A glycine at the very end of the chain, the last of a Gly-Gly pair, distinguishes the target, the molybdopterin synthase sulfur carrier subunit. The site addressed here comprised this C-terminal tail, the face of a β-sheet with its adjoining loops, and a short helical stretch.

Target sequence: MKIELKFFASVREALGVASETVTVPDGVATVGDVRAWLRARGGAWADTLAEGRALRMACNHTMTDAGTRITEGCEVAFFPPVTGG

Starting nanobody (VHH): QVQLVESGGGLVQTGDSLRLSCAASGRTFSIAFMGWFRQAPGKERELVAAIIVADDYPYYADFAKGRFTISRDNAKNMLYLRMSSLKPEDTAVYYCAASTSSDGFQDGSEDDYWGQGTQVTVSS

The predicted pose of the binder on its target:
């Protein structure tokens, strides 16, 4: 499954990457699975995407959570949290 | 610093459309995030939609998906929220907000700026 990754604001600054097209492994089915798969890269990825770190995620421009399923060609974005989130 | 003034609120009927405007002034160069929040009586203030300014990237709360569109006119320092298919549950005070932090909106932060709000009332 091919998806588009986007990283914004302080997340982009920490990772040094604004966007990336990836083919995710068969076991990666949700936005939370994508975050964990990226975290396994280590280094800045492990720190920035750490499970306890407050981040906001969007799927196709709609704020979402870790349980949301990804689809072929979707865009998954990671960026800093908002108040109340 | 940054000043924000909302306009365009009012009383409308279920199914109507309405466009909110927000004029930004002051040190607008510093703005990293702009957005619209709303607060209904007895409820917590909640994000409606925001834009990551450097990337011109809009994002939306789930309830706004498909009904609301956020946009920005950088030349005029204006932020807009076009609301369509309005429902009584959209009744709230709508606030324009800006943050100068690359870490986004942070509750209680000196980097967050708020307008005084504009009332939107949707009758059945």

Structures and outcomes were computed rather than measured, each effect coming from a comparison of predicted interfaces. Residues were numbered sequentially along each chain, not by an antibody scheme. Every mutant was made from, and compared with, the best design so far, termed the incumbent.

The edit F105L replaced a CDR3 phenylalanine that rested against V82 in the target's tail. The predicted call was better, and the mutant became the incumbent. L105 kept the V82 contact and formed backbone-to-backbone hydrogen bonds with target P81 and T83. Binder F33 also reached V82, which binder L47 and Y59 released, while Y59 met target H61 and binder W114 met target G84. The smaller side chain probably let the two backbones approach closely enough to pair.

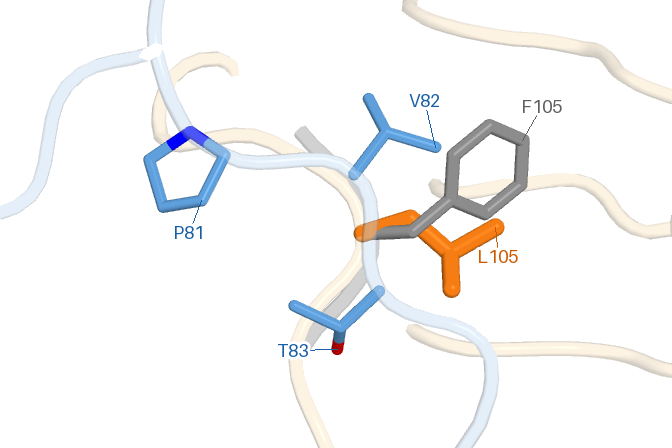
F105L is shown with target P81, V82 and T83, with the old side chain in gray, the new one in orange and target residues in blue. The close-ups each come from a single predicted structure, whose polar contacts are dashed; a bond that most other predictions lack is treated as absent in the text.

S102D altered a CDR3 serine whose backbone was hydrogen-bonded to target S10. Against the incumbent, the mutant was predicted to be about equivalent, and serine was retained. D102 preserved the backbone bonds, packed against target A9 and S10, and added a side-chain bond to the S10 backbone. Among other shifts, binder Y57 lost its hydrogen bond to target E75, so gains and losses may have cancelled.

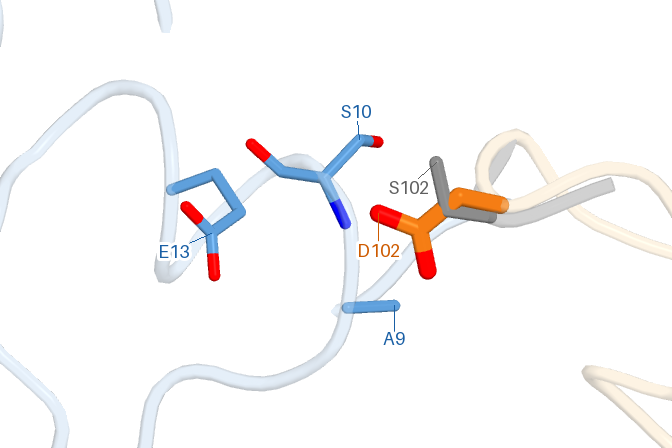
S102D is shown with target A9, S10 and E13.

F33I exchanged the CDR1 ring lying against target A9, P80 and V82 for a branched aliphatic side chain. Per the model, the edit probably impaired recognition of the target, and it was not kept. I33 touched only V82, and a hydrogen bond from binder R45 to the backbone of target G84 disappeared. Isoleucine apparently lacked the reach to bridge the A9 loop and the start of the tail.

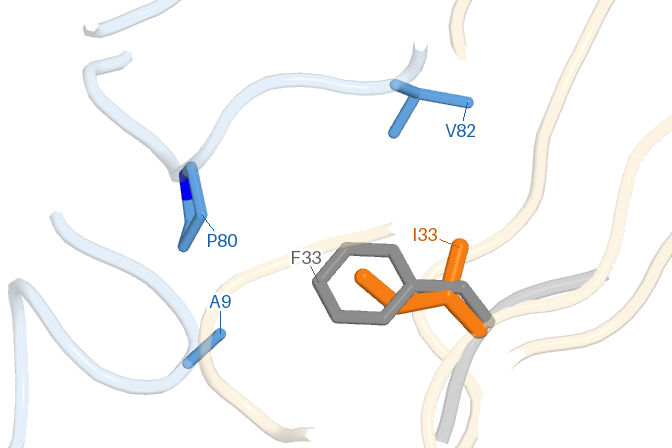
F33I is shown with target A9, P80 and V82.

L105W enlarged the binder leucine that contacted target V82 and paired with the backbone of P81 and T83. The computed call was no real difference, so leucine stayed. W105 retained the V82 contact and a hydrogen bond to T83 but lost the backbone pairing, while binder L47 replaced F33 against V82. Repacking may have offset the loss, which suggested that the pairing was not the only way to hold the tail.

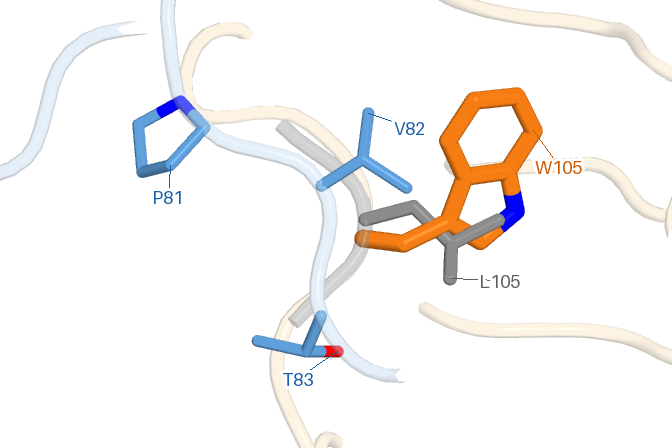
L105W is shown with target P81, V82 and T83.

D107N neutralized a CDR3 aspartate that lay against target G85 and bonded through its backbone to T83. Predicted binding was comparable to that of the incumbent, which remained in place. N107 kept both contacts and added a hydrogen bond to the G85 backbone. A bond to a presumably mobile chain end may have been worth little.

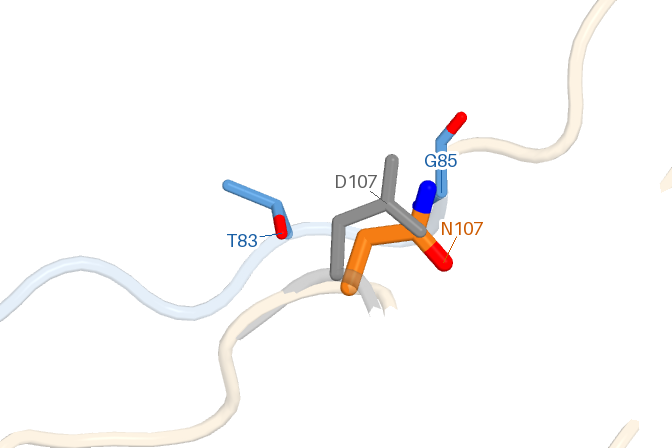
D107N is shown with target T83 and G85.

Y57N substituted a small amide for the CDR2 tyrosine that packed against target F8, H61 and A77 and hydrogen-bonded to E75. According to the model, the edit probably impaired recognition severely, and it was discarded. The mutant could not be placed reliably on the target, leaving no new contacts to interpret. Asparagine was presumably too short and polar to cover this largely nonpolar patch of the sheet.

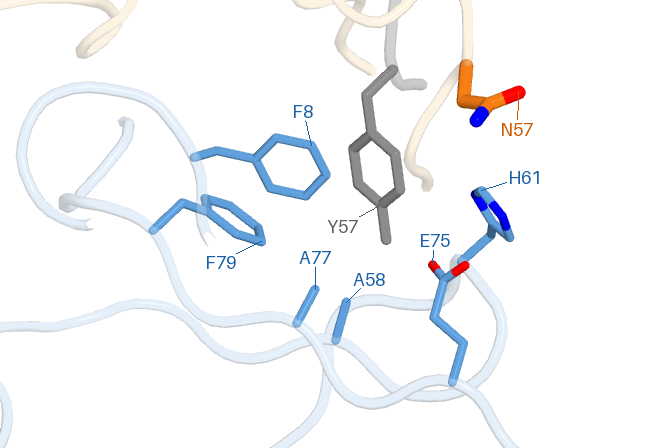
Y57N is shown with target F8, A58, H61, E75, A77 and F79.

Y57T put a β-branched residue in place of the same tyrosine, with its contacts to target F8, H61, E75 and A77. The predicted call was far worse, and tyrosine stayed. T57 only grazed H61, and the salt bridge between binder D55 and target R12 was lost, as was the bond from binder R45 to target G84. Binder Y59 gained contacts with target F8 and A58, but these apparently could not replace a ring at position 57.

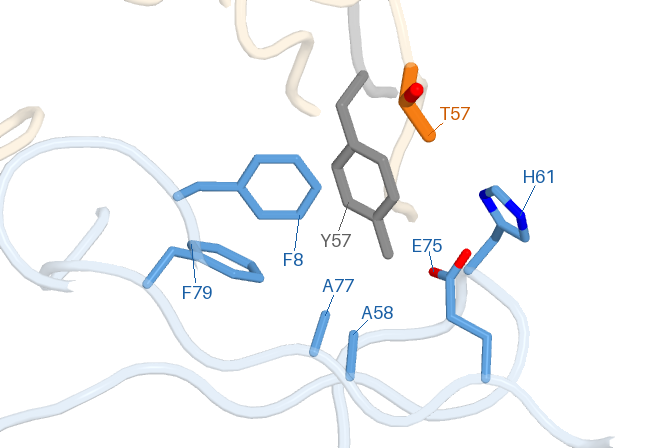
Y57T is shown with target F8, A58, H61, E75, A77 and F79.

Y59D introduced a carboxylate at the CDR2 tyrosine that lay over target H61, M63 and F79. Relative to the incumbent, modelled binding was far weaker, and the edit was dropped. No dependable arrangement of the complex emerged. One plausible cause was the cost of stripping water from a charged group beside methionine and phenylalanine side chains.

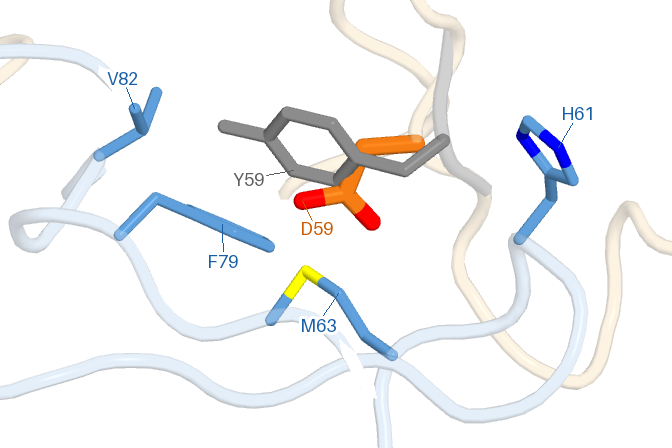
Y59D, overlaid on the earlier design's pose, is shown with target H61, M63, F79 and V82.

I52L moved the branch point of a CDR2 side chain that touched target F8 and F79. Per the model, this probably impaired recognition, so isoleucine was retained. L52 reached only F8, binder F33 lost target A9 and P80, and binder Y57 lost its bond to E75, although binder D103 gained contacts with S10 and P80. Because the two isomers are similarly hydrophobic, the result pointed to shape as the constraint beside the target's two phenylalanines.

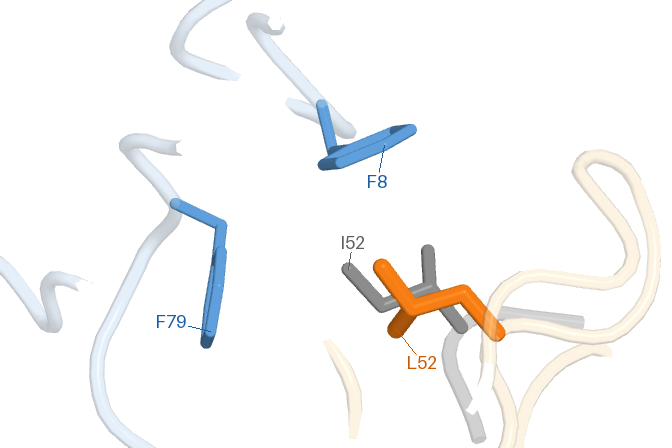
I52L is shown with target F8 and F79.

D55Y replaced the CDR2 aspartate that leaned on target F8 and formed a salt bridge with R12. The computed call was worse, and the edit was set aside. Y55 packed against both residues but could not form the ion pair, and binder Y59 lost contact with target H61. Aromatic packing seemed a poor substitute for a negative charge opposite this arginine.

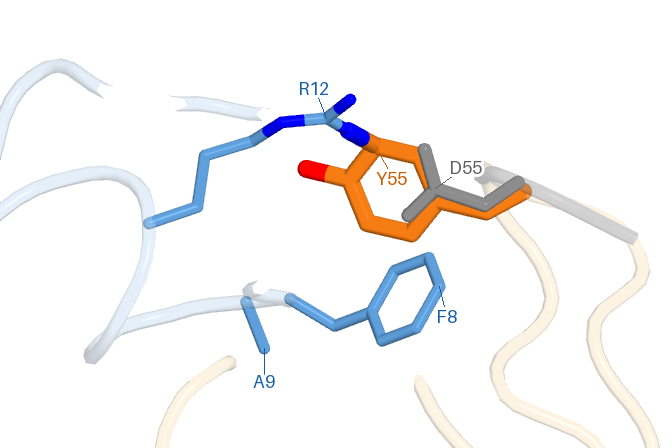
D55Y is shown with target F8, A9 and R12.

Y57G removed the binder side chain that engaged target F8, H61, E75 and A77. Compared with the incumbent, the mutant was predicted to bind far more weakly and was not kept. The model found no trustworthy binding orientation. Glycine would have left the patch uncovered and may also have loosened CDR2.

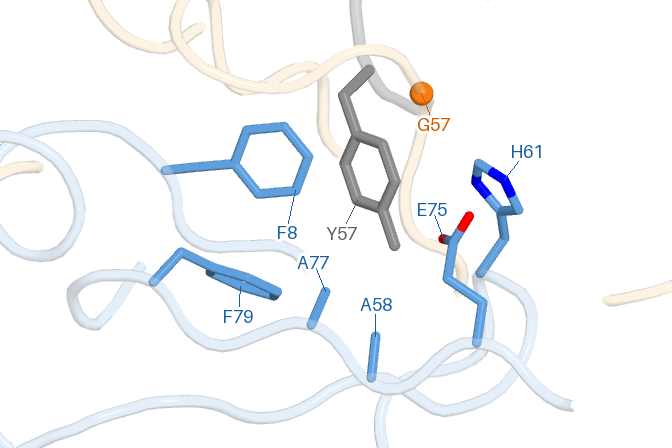
Y57G, overlaid on the earlier design's pose, is shown with target F8, A58, H61, E75, A77 and F79.

D107A truncated the CDR3 aspartate that contacted target T83 and G85. By the model's account, the edit probably left recognition intact, and the incumbent was unchanged. A107 still touched G85, but its backbone bond to T83 was absent, as was the bond from binder R45 to target G84. Together with D107N, this suggested that polar contacts here contributed little.

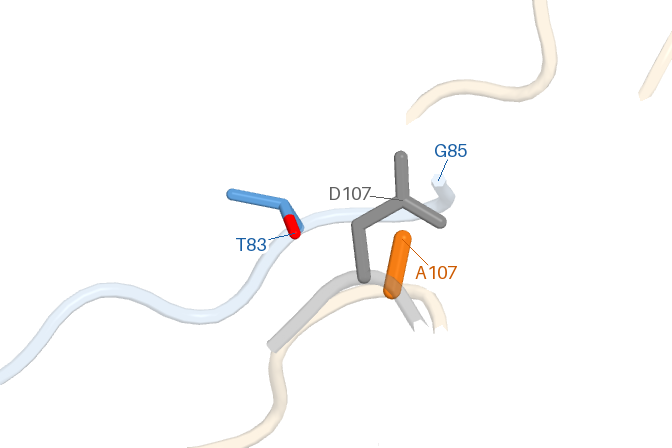
D107A is shown with target T83 and G85.

F33Y added a hydroxyl to the CDR1 ring seated against target A9, P80 and V82. The predicted call was worse, and phenylalanine stayed. Y33 kept A9 and V82 but lost P80. Binder D55 gained a bond to the A9 backbone, whereas binder R45, Y57 and Y59 lost contacts with target G84, E75 and H61, respectively. The hydroxyl may have displaced the ring from its nonpolar seat, and both substitutions at this position gave up the proline contact.

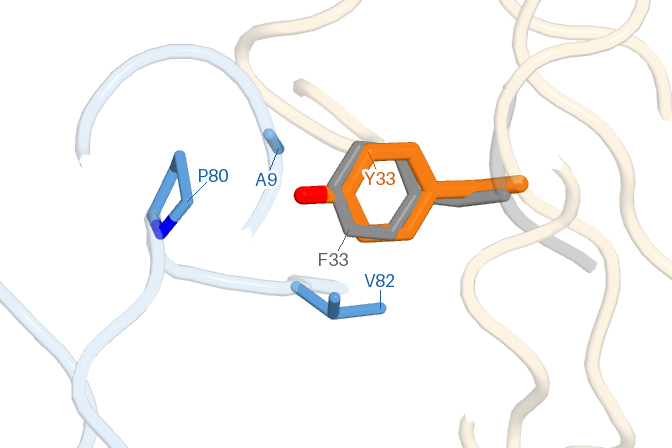
F33Y is shown with target A9, P80 and V82.

Y57W placed an indole where the binder tyrosine met target F8, H61 and A77 and bonded to E75. Against the incumbent, predicted binding was stronger, and the edit was carried forward alongside F105L. W57 preserved all of those contacts and extended to target F79. Tryptophan probably suited the patch because it covered more nonpolar surface while its ring NH could still donate a hydrogen bond to the glutamate.

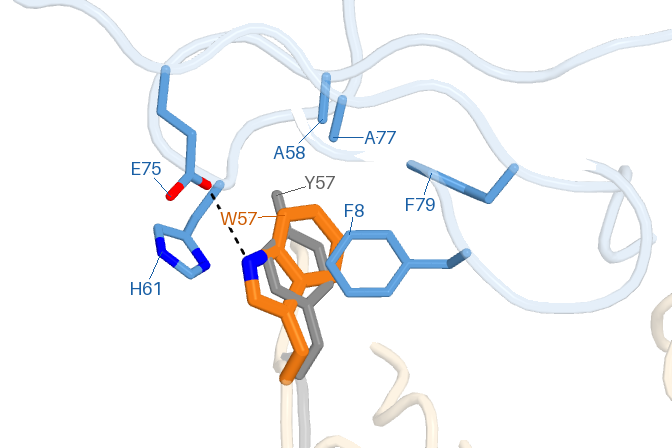
Y57W is shown with target F8, A58, H61, E75, A77 and F79.

Y59S shortened the CDR2 tyrosine that, in the new incumbent, contacted target M63 and F79. Per the model, the edit probably enhanced recognition, and this mutant became the incumbent. S59 touched only M63. Binder K65 gained a hydrogen bond to target T62, and binder L47 took over from F37 against target V82. With W57 now covering F79, a small neutral residue may have let the framework settle more favorably. The contrast with Y59D suggested that charge, more than loss of the ring, had been the problem there, although the two edits were made with different residues at position 57.

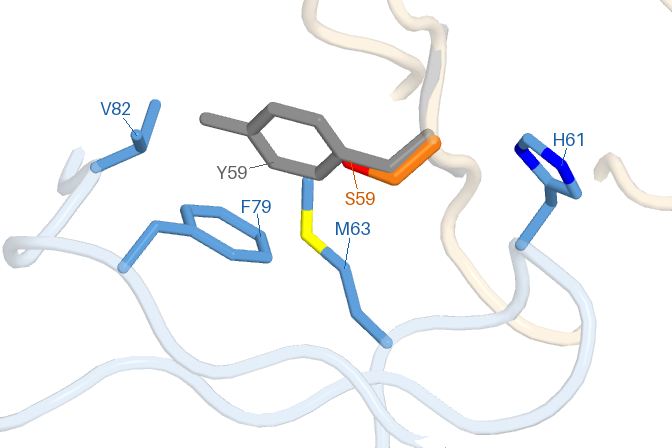
Y59S is shown with target H61, M63, F79 and V82.

D103E lengthened a CDR3 carboxylate that was hydrogen-bonded to target S10. The computed call was no appreciable difference, and aspartate was retained. E103 made the same bond, while binder Q106 lost contact with target P81. The position apparently had room for either chain length.

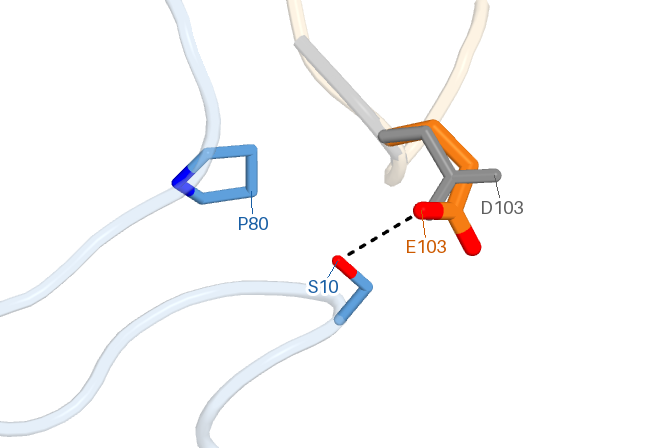
D103E is shown with target S10 and P80.

The best design overall carried F105L, Y57W and Y59S. It was predicted to be far better than the starting nanobody, and its interface was modelled with confidence.

Final sequence: QVQLVESGGGLVQTGDSLRLSCAASGRTFSIAFMGWFRQAPGKERELVAAIIVADDWPSYADFAKGRFTISRDNAKNMLYLRMSSLKPEDTAVYYCAASTSSDGLQDGSEDDYWGQGTQVTVSS

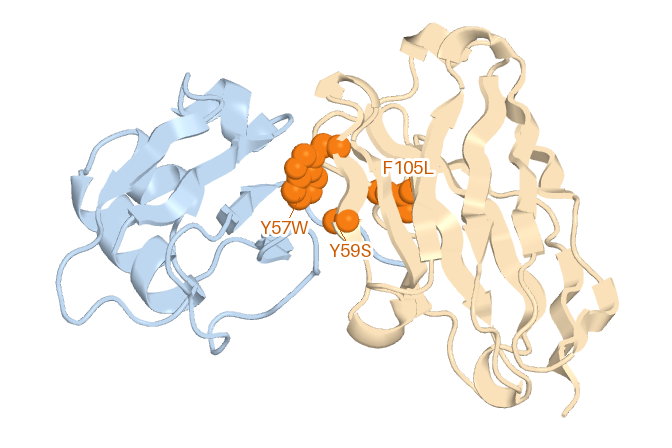
The whole final complex is shown with the target in pale blue, the binder in pale orange and the side chains changed by F105L, Y57W and Y59S as orange spheres.

Taken together, the predictions favored a binder that covered the target's sheet with a large aromatic residue at position 57, best of all tryptophan, which spanned target F8, H61, A77 and F79 and bonded to E75. Around it, they favored isoleucine at 52 against target F8 and F79, aspartate at 55 opposite R12, and phenylalanine at 33 across A9, P80 and V82. With W57 present, serine was preferred to tyrosine at 59. Leucine at 105 suited the target's tail, and tryptophan served about as well. Backbone pairing from binder Y60 to target H61 and M63, from S102 to S10, and from L105 to P81 and T83 completed the modelled interface, while the side chains tried at 102, 103 and 107 made little difference. The predictions disfavored small residues at 57, a negative charge at 59, loss of the salt bridge at 55, and even conservative changes of shape at 33 and 52.